# An antibody Fv against an HTH_3 transcriptional regulator

The target was an HTH_3 transcriptional regulator from Gemmata massiliana.

Target sequence: MSKKKRASPAVVEQLKAAITASGQSLNQLSAASGVHRGQLSRFMAGERDLTFASAGYICEALGVALDVPESLQLQSEQVEVDETEVKPTPKKKQKKK

Starting Fv, with heavy (H:) and light (L:) chains each numbered sequentially: VH: EVQLVQSGAEVKKPGESLKISCKGSGYTFTLSGIHWVRQAPGQRLEWMGSIAVYRGRTAYNQKFKDRFVFSLDTSVSTAYLQISSLKAEDTAVYYCARLYEFYFDYWGQGTTVTVSS VL: DIQMTQSPSSVSASVGDRVTITCSASQGIEKFLNWYQQKPGKAPKLLIYHASKLQSGVPSRFSGSGSGTDFTLTISSLQPEDFATYYCQYADGSLSTFGGGTKLEIK

This is the structural model for those sequences.
């Protein structure tokens, strides 16, 4: 009996949904993210996954990020900074529910 | 179940305007794009343009840039197509369709528009 | 701009026949070619997406193939309910282009 294919992970389907909802062509998203169009094309067609770094660059271009629950966030002393190197991640929009 | 329900048929005279609605249900309206497609009597499907519900990004087929306006009301999960300065050649069936992963998985039932004097 | 050339514009066939419809893109579109069926007075219905993937509820006698610029829809054994007009389509996040359609008629 051959092994059944695992269902696509929710984060993968969520990223495909975000790409679709952006209203951008693959050329536009490639230019905005720096991810090669061929990688985007094969990802959207379900033929190949993205590297985690490429998924991150796409998320930056789309203005989305992982929603990290407060219970998992590290509490640390911080030097005051411009909120750019670090941050606590600007974590407001992509809440999981 | 996903549905796109369009407003009813319109009979108009040249020079008037109209606004077709397309109400989505059974899915998260803000996570999709709505595309508009025209079909004149006996003719092929003709893509008019799109509106991404997220950020309101629009794209228009150049043929439809002037008199055709797409808009949204997310509070009622509805997309709109407004046509102004109607001409006889605007007589057609107008469809809305939901974009999902670069294909149209659901279509509205179509809105028949007749423009005659 | 991407143009889709669909052929033939019409075909006459009998129940049980194998029917092949082709669609060519003016430039590479990878696998983002979809096929729709439209019956008179009805909205189009999705048959095949991403060149070869069968939509849920569509009979297995429908199949699609191709990538890049040349694509094919095949109906392996034509049934009475398959007489309709068929359209190919390229779509991405912002734009779409339809082929000219193929009217499939009963012989």
């Amino acid at each position: 009996m051959s092994k059944k294919k695992r269902a696509s992970p929710a984060v993968v389907e969520q990223l495909k949904a975000a790409i679709t909802a952006s209203g951008q062509s693959l050329n536009q998203l490639s230019a905005a993210s720096g991810v090669h169009r061929g990688q985007l094309s094969r990802f959207m067609a379900g033929e190949r996954d993205l590297t985690f770094a490429s998924a991150g660059y796409i998320c930056e271009a789309l203005g989305v990020a992982l929603d990290v629950p407060e219970s998992l966030q590290l509490q640390s002393e911080q030097v005051e900074v411009d909120e750019t190197e670090v941050k606590p991640t600007p974590k407001k929009k992509q809440k999981k529910k | 179940e996903v549905q796109l329900v369009q407003s009813g048929a319109e009979v108009k005279k040249p020079g008037e305007s109209l606004k077709i609605s397309c109400k989505g249900s059974g899915y998260t309206f803000t996570l999709s794009g709505i595309h508009w497609v025209r079909q004149a009597p006996g003719q092929r499907l003709e893509w008019m343009g799109s509106i991404a519900v997220y950020r309101g990004r629009t794209a228009y087929n150049q043929k439809f840039k002037d008199r055709f306006v797409f808009s949204l009301d997310t509070s009622v999960s509805t997309a709109y197509l407004q046509i102004s300065s109607l001409k006889a050649e605007d007589t057609a069936v107008y469809y809305c369709a939901r974009l999902y992963e670069f294909y149209f998985d659901y279509w509205g039932q179509g809105t028949t528009v007749t423009v005659s004097s | 701009d991407i143009q889709m050339t669909q052929s033939p514009s019409s075909v006459s066939a009998s129940v049980g026949d194998r029917v092949t419809i082709t669609c060519s893109a003016s430039q590479g579109i990878e696998k983002f070619l979809n096929w729709y069926q439209q019956k008179p007075g009805k909205a189009p219905k999705l048959l095949i997406y991403h060149a070869s993937k069968l939509q849920s509820g569509v009979p297995s006698r429908f199949s699609g193939s191709g990538s890049g610029t040349d694509f094919t829809l095949t109906i392996s054994s034509l049934q009475p309910e398959d007489f309709a007009t068929y359209y190919c389509q390229y779509a991405d996040g912002s734009l779409s282009t339809f082929g000219g359609g193929t009217k499939l008629e009963i012989k």

All structures and effects on binding were computed rather than measured.

## H:Leu31 to Phe and H:Tyr54 to Pro

Replacing H:Leu31 with Phe and H:Tyr54 with Pro brought a predicted loss in binding. The leucine had grazed target Ala17 and Ala21, and the tyrosine had rested against Ala21. The variant could not be placed reliably on the target, so its contacts offered no explanation, and the starting design remained the baseline.

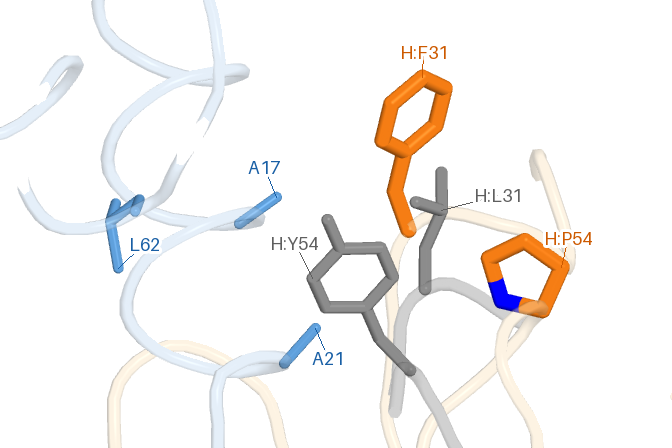
H:Leu31 to Phe and H:Tyr54 to Pro near target Ala17, Ala21 and Leu62, with old side chains gray, new ones orange and target residues blue. These views use one predicted model apiece and draw its polar contacts as dashes; the discussion ignores those that don't recur across predictions.

## H:Leu31 to Ile and L:Tyr90 to Lys

For the variant combining H:Leu31 to Ile with L:Tyr90 to Lys, the modelled interface was weaker. Both original residues had made only marginal contact, the tyrosine with target Arg37. Again no dependable structure emerged, and neither replacement could be blamed separately. Both were dropped.

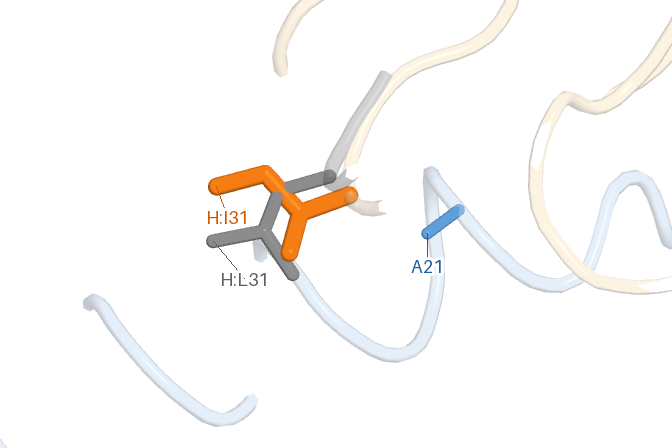
H:Leu31 to Ile beside target Ala21.

## H:Ala52 to Phe

H:Ala52 to Phe held a predicted advantage over the baseline and was kept. Alanine had scarcely reached target Ala21, Ser22 and Gly23, where a helix gave way to a loop. The larger ring lay against Ala21 and Gly23, while H:Tyr54 gained contact with Ser22. Covering these small residues apparently outweighed a lost backbone hydrogen bond between L:Gly93 and target Gln24.

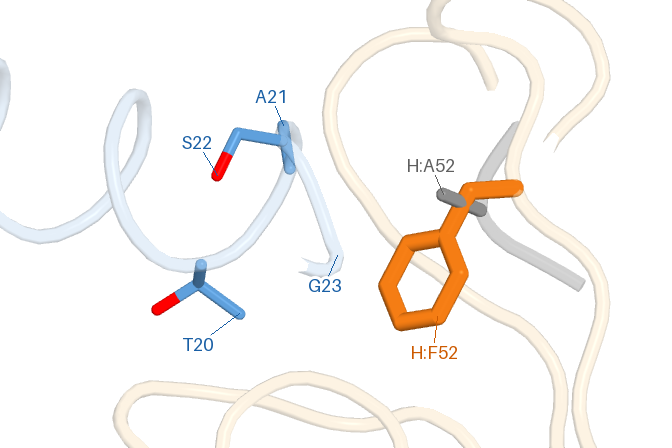
H:Ala52 to Phe beside target Thr20, Ala21, Ser22 and Gly23.

## H:Glu101 to Tyr

Next to the baseline, the H:Glu101 to Tyr variant was predicted to bind worse and was set aside. Glutamate had sat near the like charge of target Glu13, touched Lys16 and Met44, and hydrogen-bonded through its backbone to Thr20. Tyrosine retained Lys16 and bonded to Glu13, but gave up Thr20 and Met44, perhaps too costly an exchange in this setting.

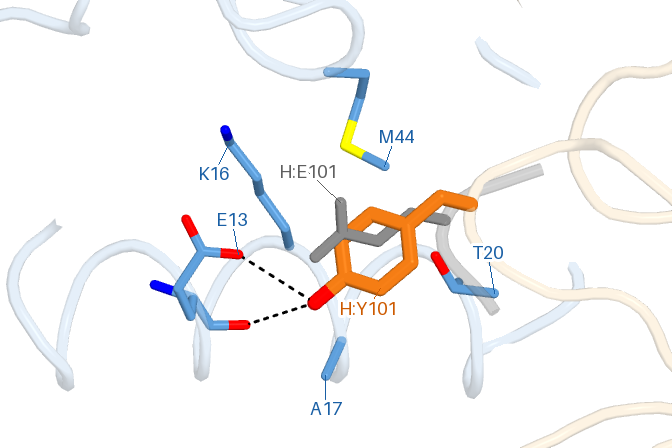
H:Glu101 to Tyr among target Glu13, Lys16, Thr20 and Met44.

## H:Tyr100 to Val

Relative to the baseline, H:Tyr100 to Val was expected to bind better and was carried forward. Tyrosine had only brushed target Glu13 and Thr20, and valine brushed Thr20 alone. The benefit was probably indirect: L:Asp92 gained a hydrogen bond to the backbone of target Leu26, and L:Ser94 met target Gly23 with a bond between backbones.

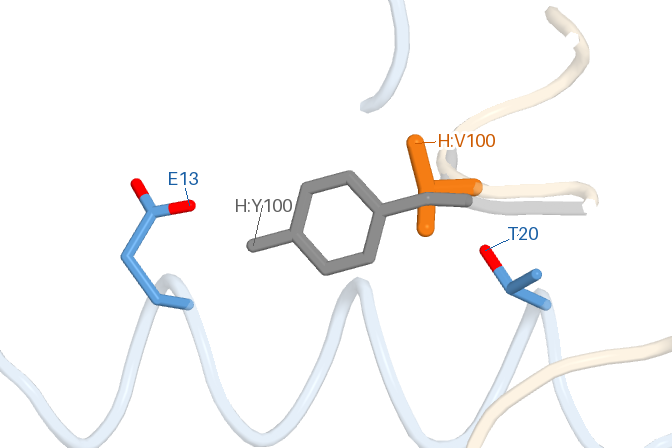
H:Tyr100 to Val near target Glu13 and Thr20.

## L:Lys53 to Phe

The computed consequence of L:Lys53 to Phe was a loss in binding, so lysine stayed. It had donated a hydrogen bond to the backbone of target Ala45, which a phenyl ring cannot do. The ring instead lay against target Lys3, Lys4 and Lys5, and the binder shifted. H:Glu101 gained a salt bridge to Lys5, but the recently acquired bonds of L:Asp92 and L:Ser94 disappeared.

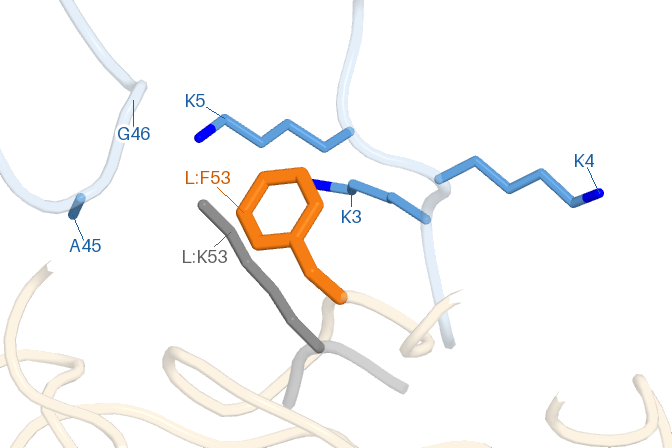
L:Lys53 to Phe with target Lys3, Lys4, Lys5 and Ala45.

## L:Phe32 to Leu

For the L:Phe32 to Leu variant, the predicted interface was stronger, making it the new baseline. Phenylalanine had touched target Leu26, Ser41, Met44 and Ala45, whereas leucine kept only Ser41. The smaller side chain may have let the binder settle differently. As it shifted, H:Phe102 reached target Ile19, and L:Glu30 bonded to Ser41 and touched Arg42, although H:Arg57 and L:Ser94 left Gly23.

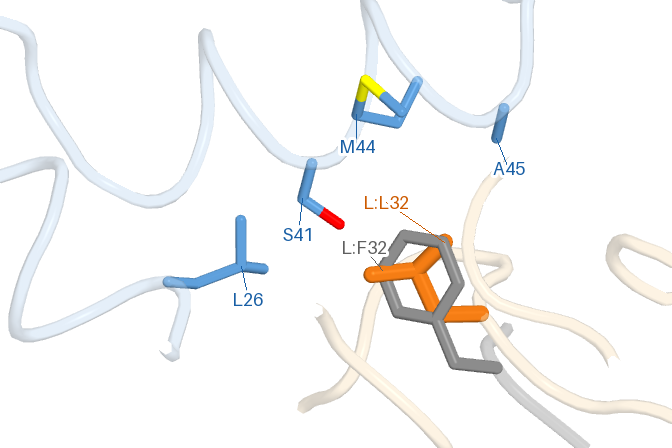
L:Phe32 to Leu among target Leu26, Ser41, Met44 and Ala45.

## L:Asp92 to Val

Against L:Asp92 to Val, the baseline held a large predicted advantage and was retained. Aspartate had contacted target Ser25 and Leu26 and accepted a hydrogen bond from the Leu26 backbone. Valine, with no side-chain acceptor, merely touched Leu26. Bonds then present from L:Gly93 to target Gln24 and L:Ser94 to Ser25 also vanished, suggesting that aspartate anchored this part of CDR-L3.

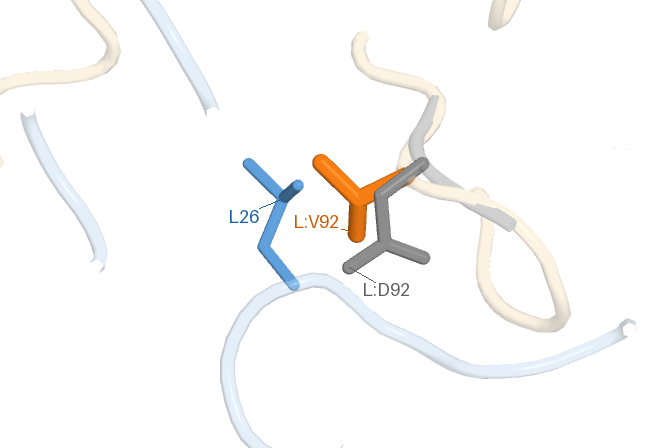
L:Asp92 to Val beside target Leu26, with the old binder overlaid on the new pose.

## H:Tyr54 to Lys

Compared with the baseline, the H:Tyr54 to Lys variant had weaker modelled binding and was discarded. Tyrosine had rested on target Ser22 and hydrogen-bonded to the Leu62 backbone. Lysine made no lasting contact, plausibly because a flexible chain spanned those points less well than a rigid ring.

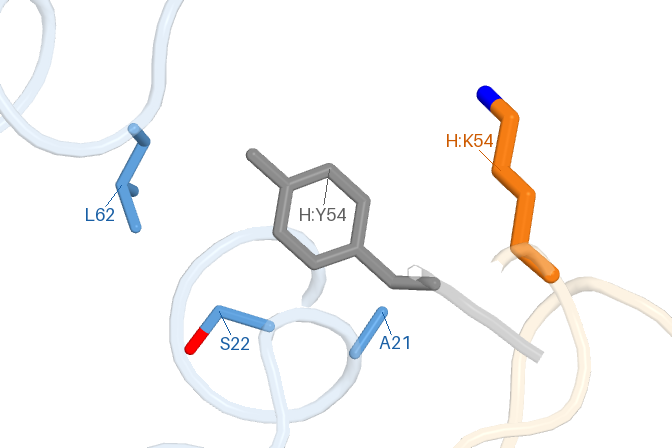
H:Tyr54 to Lys near target Ala21, Ser22 and Leu62.

## H:Glu101 to Trp

H:Glu101 to Trp was expected to bind worse than the baseline and was not kept. Tryptophan preserved the contact with target Lys16 and the backbone bond to Thr20 while removing the like charge near Glu13. These contacts did not explain the loss.

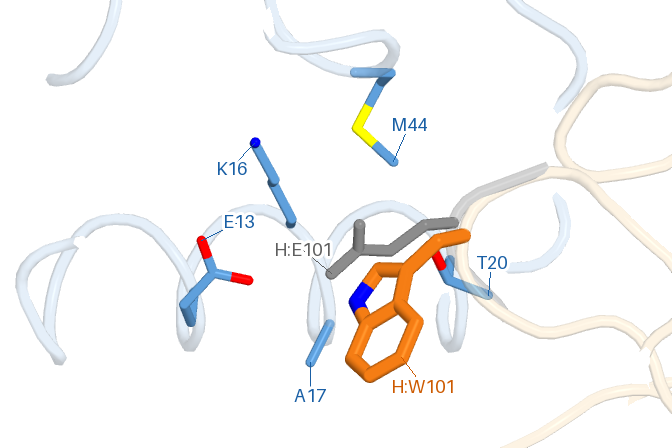
H:Glu101 to Trp among target Glu13, Lys16 and Thr20.

## H:Val100 to Tyr and H:Glu101 to Tyr

Together, H:Val100 to Tyr and H:Glu101 to Tyr produced a predicted gain, and both were adopted. The restored H:Tyr100 made no stable contact. H:Tyr101 gave up the bond to target Thr20 but removed the charge near Glu13, bonded to that residue's backbone, and lay along Lys16 and Ala17. L:Ser94 added a backbone bond to target Gln24.

This variant differed from the earlier, unfavorable H:Tyr101 variant only in having L:Leu32. The tyrosine's value may therefore have depended on the shift that accompanied that leucine, although the two variants faced different baselines.

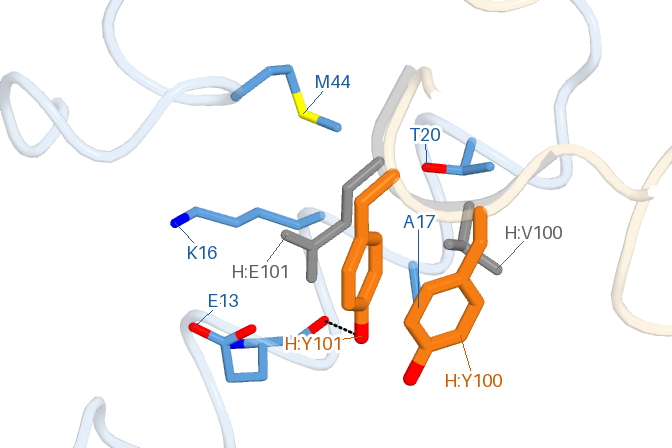
H:Val100 to Tyr and H:Glu101 to Tyr near target Glu13, Lys16, Ala17 and Thr20.

## L:Gly93 to Asp

For the L:Gly93 to Asp variant, computed binding was far weaker, and glycine stayed. Glycine had bonded backbone to backbone with target Gln24. Aspartate touched target Thr20 and bonded to Ser22 and the backbones of Gly23 and Gln24. However, L:Ser94 lost Gln24 and H:Phe102 lost Ile19. Crowding, or the cost of burying a charge, may have outweighed the added bonds.

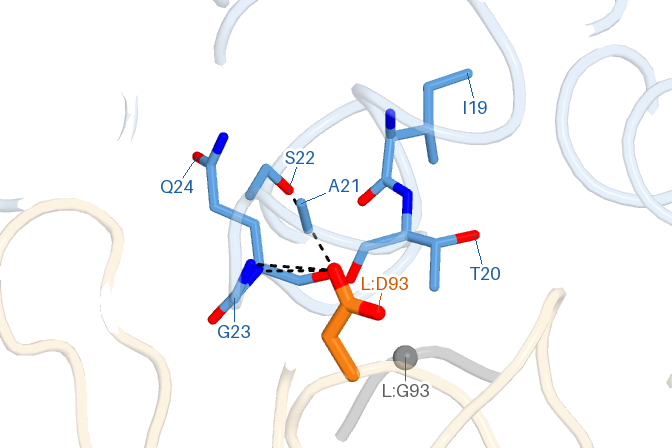
L:Gly93 to Asp beside target residues Ile19 through Gln24.

## H:Phe102 to Leu and L:Ile29 to Trp

Pairing H:Phe102 to Leu with L:Ile29 to Trp left a large predicted advantage with the baseline. Leucine retained target Leu26 and Met44 but lost Ile19. Tryptophan engaged target Arg37 and Ser41, which isoleucine had hardly reached. Despite other new contacts from CDR-L1, L:Tyr90 lost its bond to Arg37, and L:Gly93 and L:Ser94 lost theirs to Gln24. The two effects could not be separated, and neither replacement was kept.

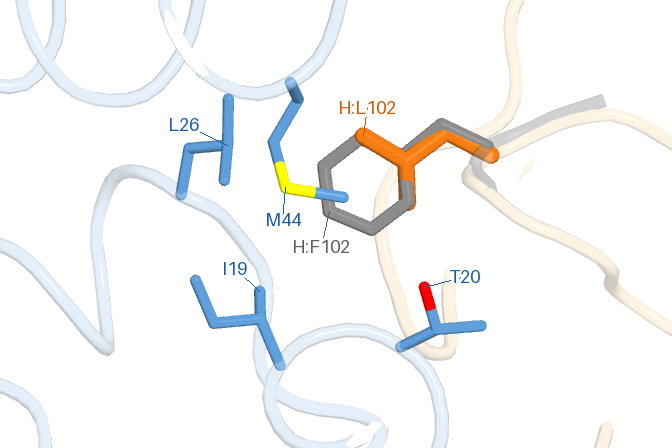
H:Phe102 to Leu among target Ile19, Thr20, Leu26 and Met44.

## L:Tyr90 to Met

Next to the baseline, the L:Tyr90 to Met variant was predicted to bind about equally well, and tyrosine remained. Methionine lost the hydrogen bond to target Arg37 and found no steady partner. L:Asp92 formed a salt bridge with that arginine, which may have compensated.

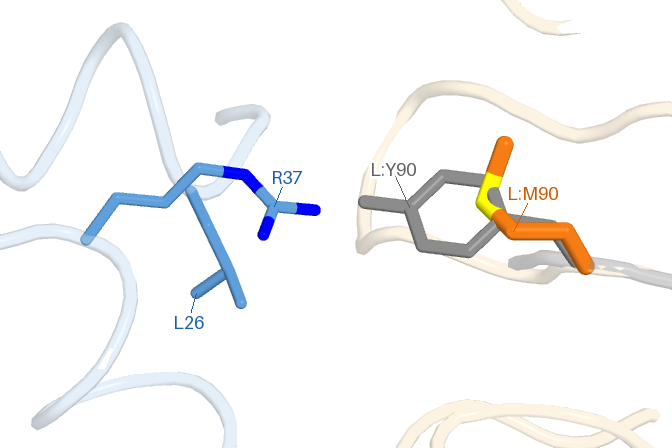
L:Tyr90 to Met near target Leu26 and Arg37.

## H:Phe102 to Val

Relative to the baseline, H:Phe102 to Val was expected to bind worse and was rejected. Phenylalanine had spanned target Ile19, Leu26 and Met44. Valine reached only Met44, apparently too short for this hydrophobic patch. H:Tyr54 also lost its bond to target Leu62.

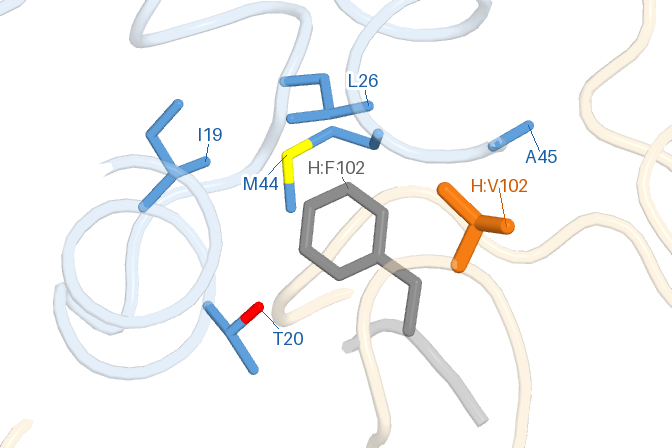
H:Phe102 to Val among target Ile19, Leu26 and Met44.

## The resulting design and the target's preferences

The best design carried H:Ala52 to Phe, H:Glu101 to Tyr and L:Phe32 to Leu. Its interface was confidently modelled, and its predicted binding was far better than that of the starting Fv.

Final sequence: VH: EVQLVQSGAEVKKPGESLKISCKGSGYTFTLSGIHWVRQAPGQRLEWMGSIFVYRGRTAYNQKFKDRFVFSLDTSVSTAYLQISSLKAEDTAVYYCARLYYFYFDYWGQGTTVTVSS VL: DIQMTQSPSSVSASVGDRVTITCSASQGIEKLLNWYQQKPGKAPKLLIYHASKLQSGVPSRFSGSGSGTDFTLTISSLQPEDFATYYCQYADGSLSTFGGGTKLEIK

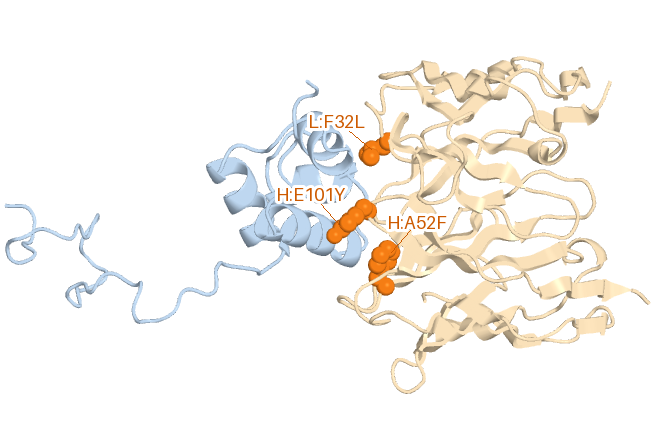
The final complex, with the target pale blue, the binder pale orange and side chains differing from the start as orange spheres.

In the heavy chain, the predictions favored aromatic rings: H:Phe52 and H:Tyr54 over target Ala21 to Gly23, and H:Phe102 across target Ile19, Leu26 and Met44. H:Tyr101 suited the target helix from Glu13 to Ala17, but was favored only in the variant with both H:Tyr100 and L:Leu32.

In the light chain, they favored the smaller hydrophobic L:Leu32 and partners for the target's backbone: an acceptor at L:Asp92 for Leu26, a donor at L:Lys53 for Ala45, and a compact L:Gly93 beside L:Ser94 for Gln24. L:Tyr90 tolerated methionine.

The predictions disfavored shortening H:Phe102, placing lysine at H:54 or tryptophan at H:101, making L:53 or L:92 nonpolar, and adding aspartate at L:93. New contacts at a replaced residue were a poor guide unless the rest of the interface was weighed with them.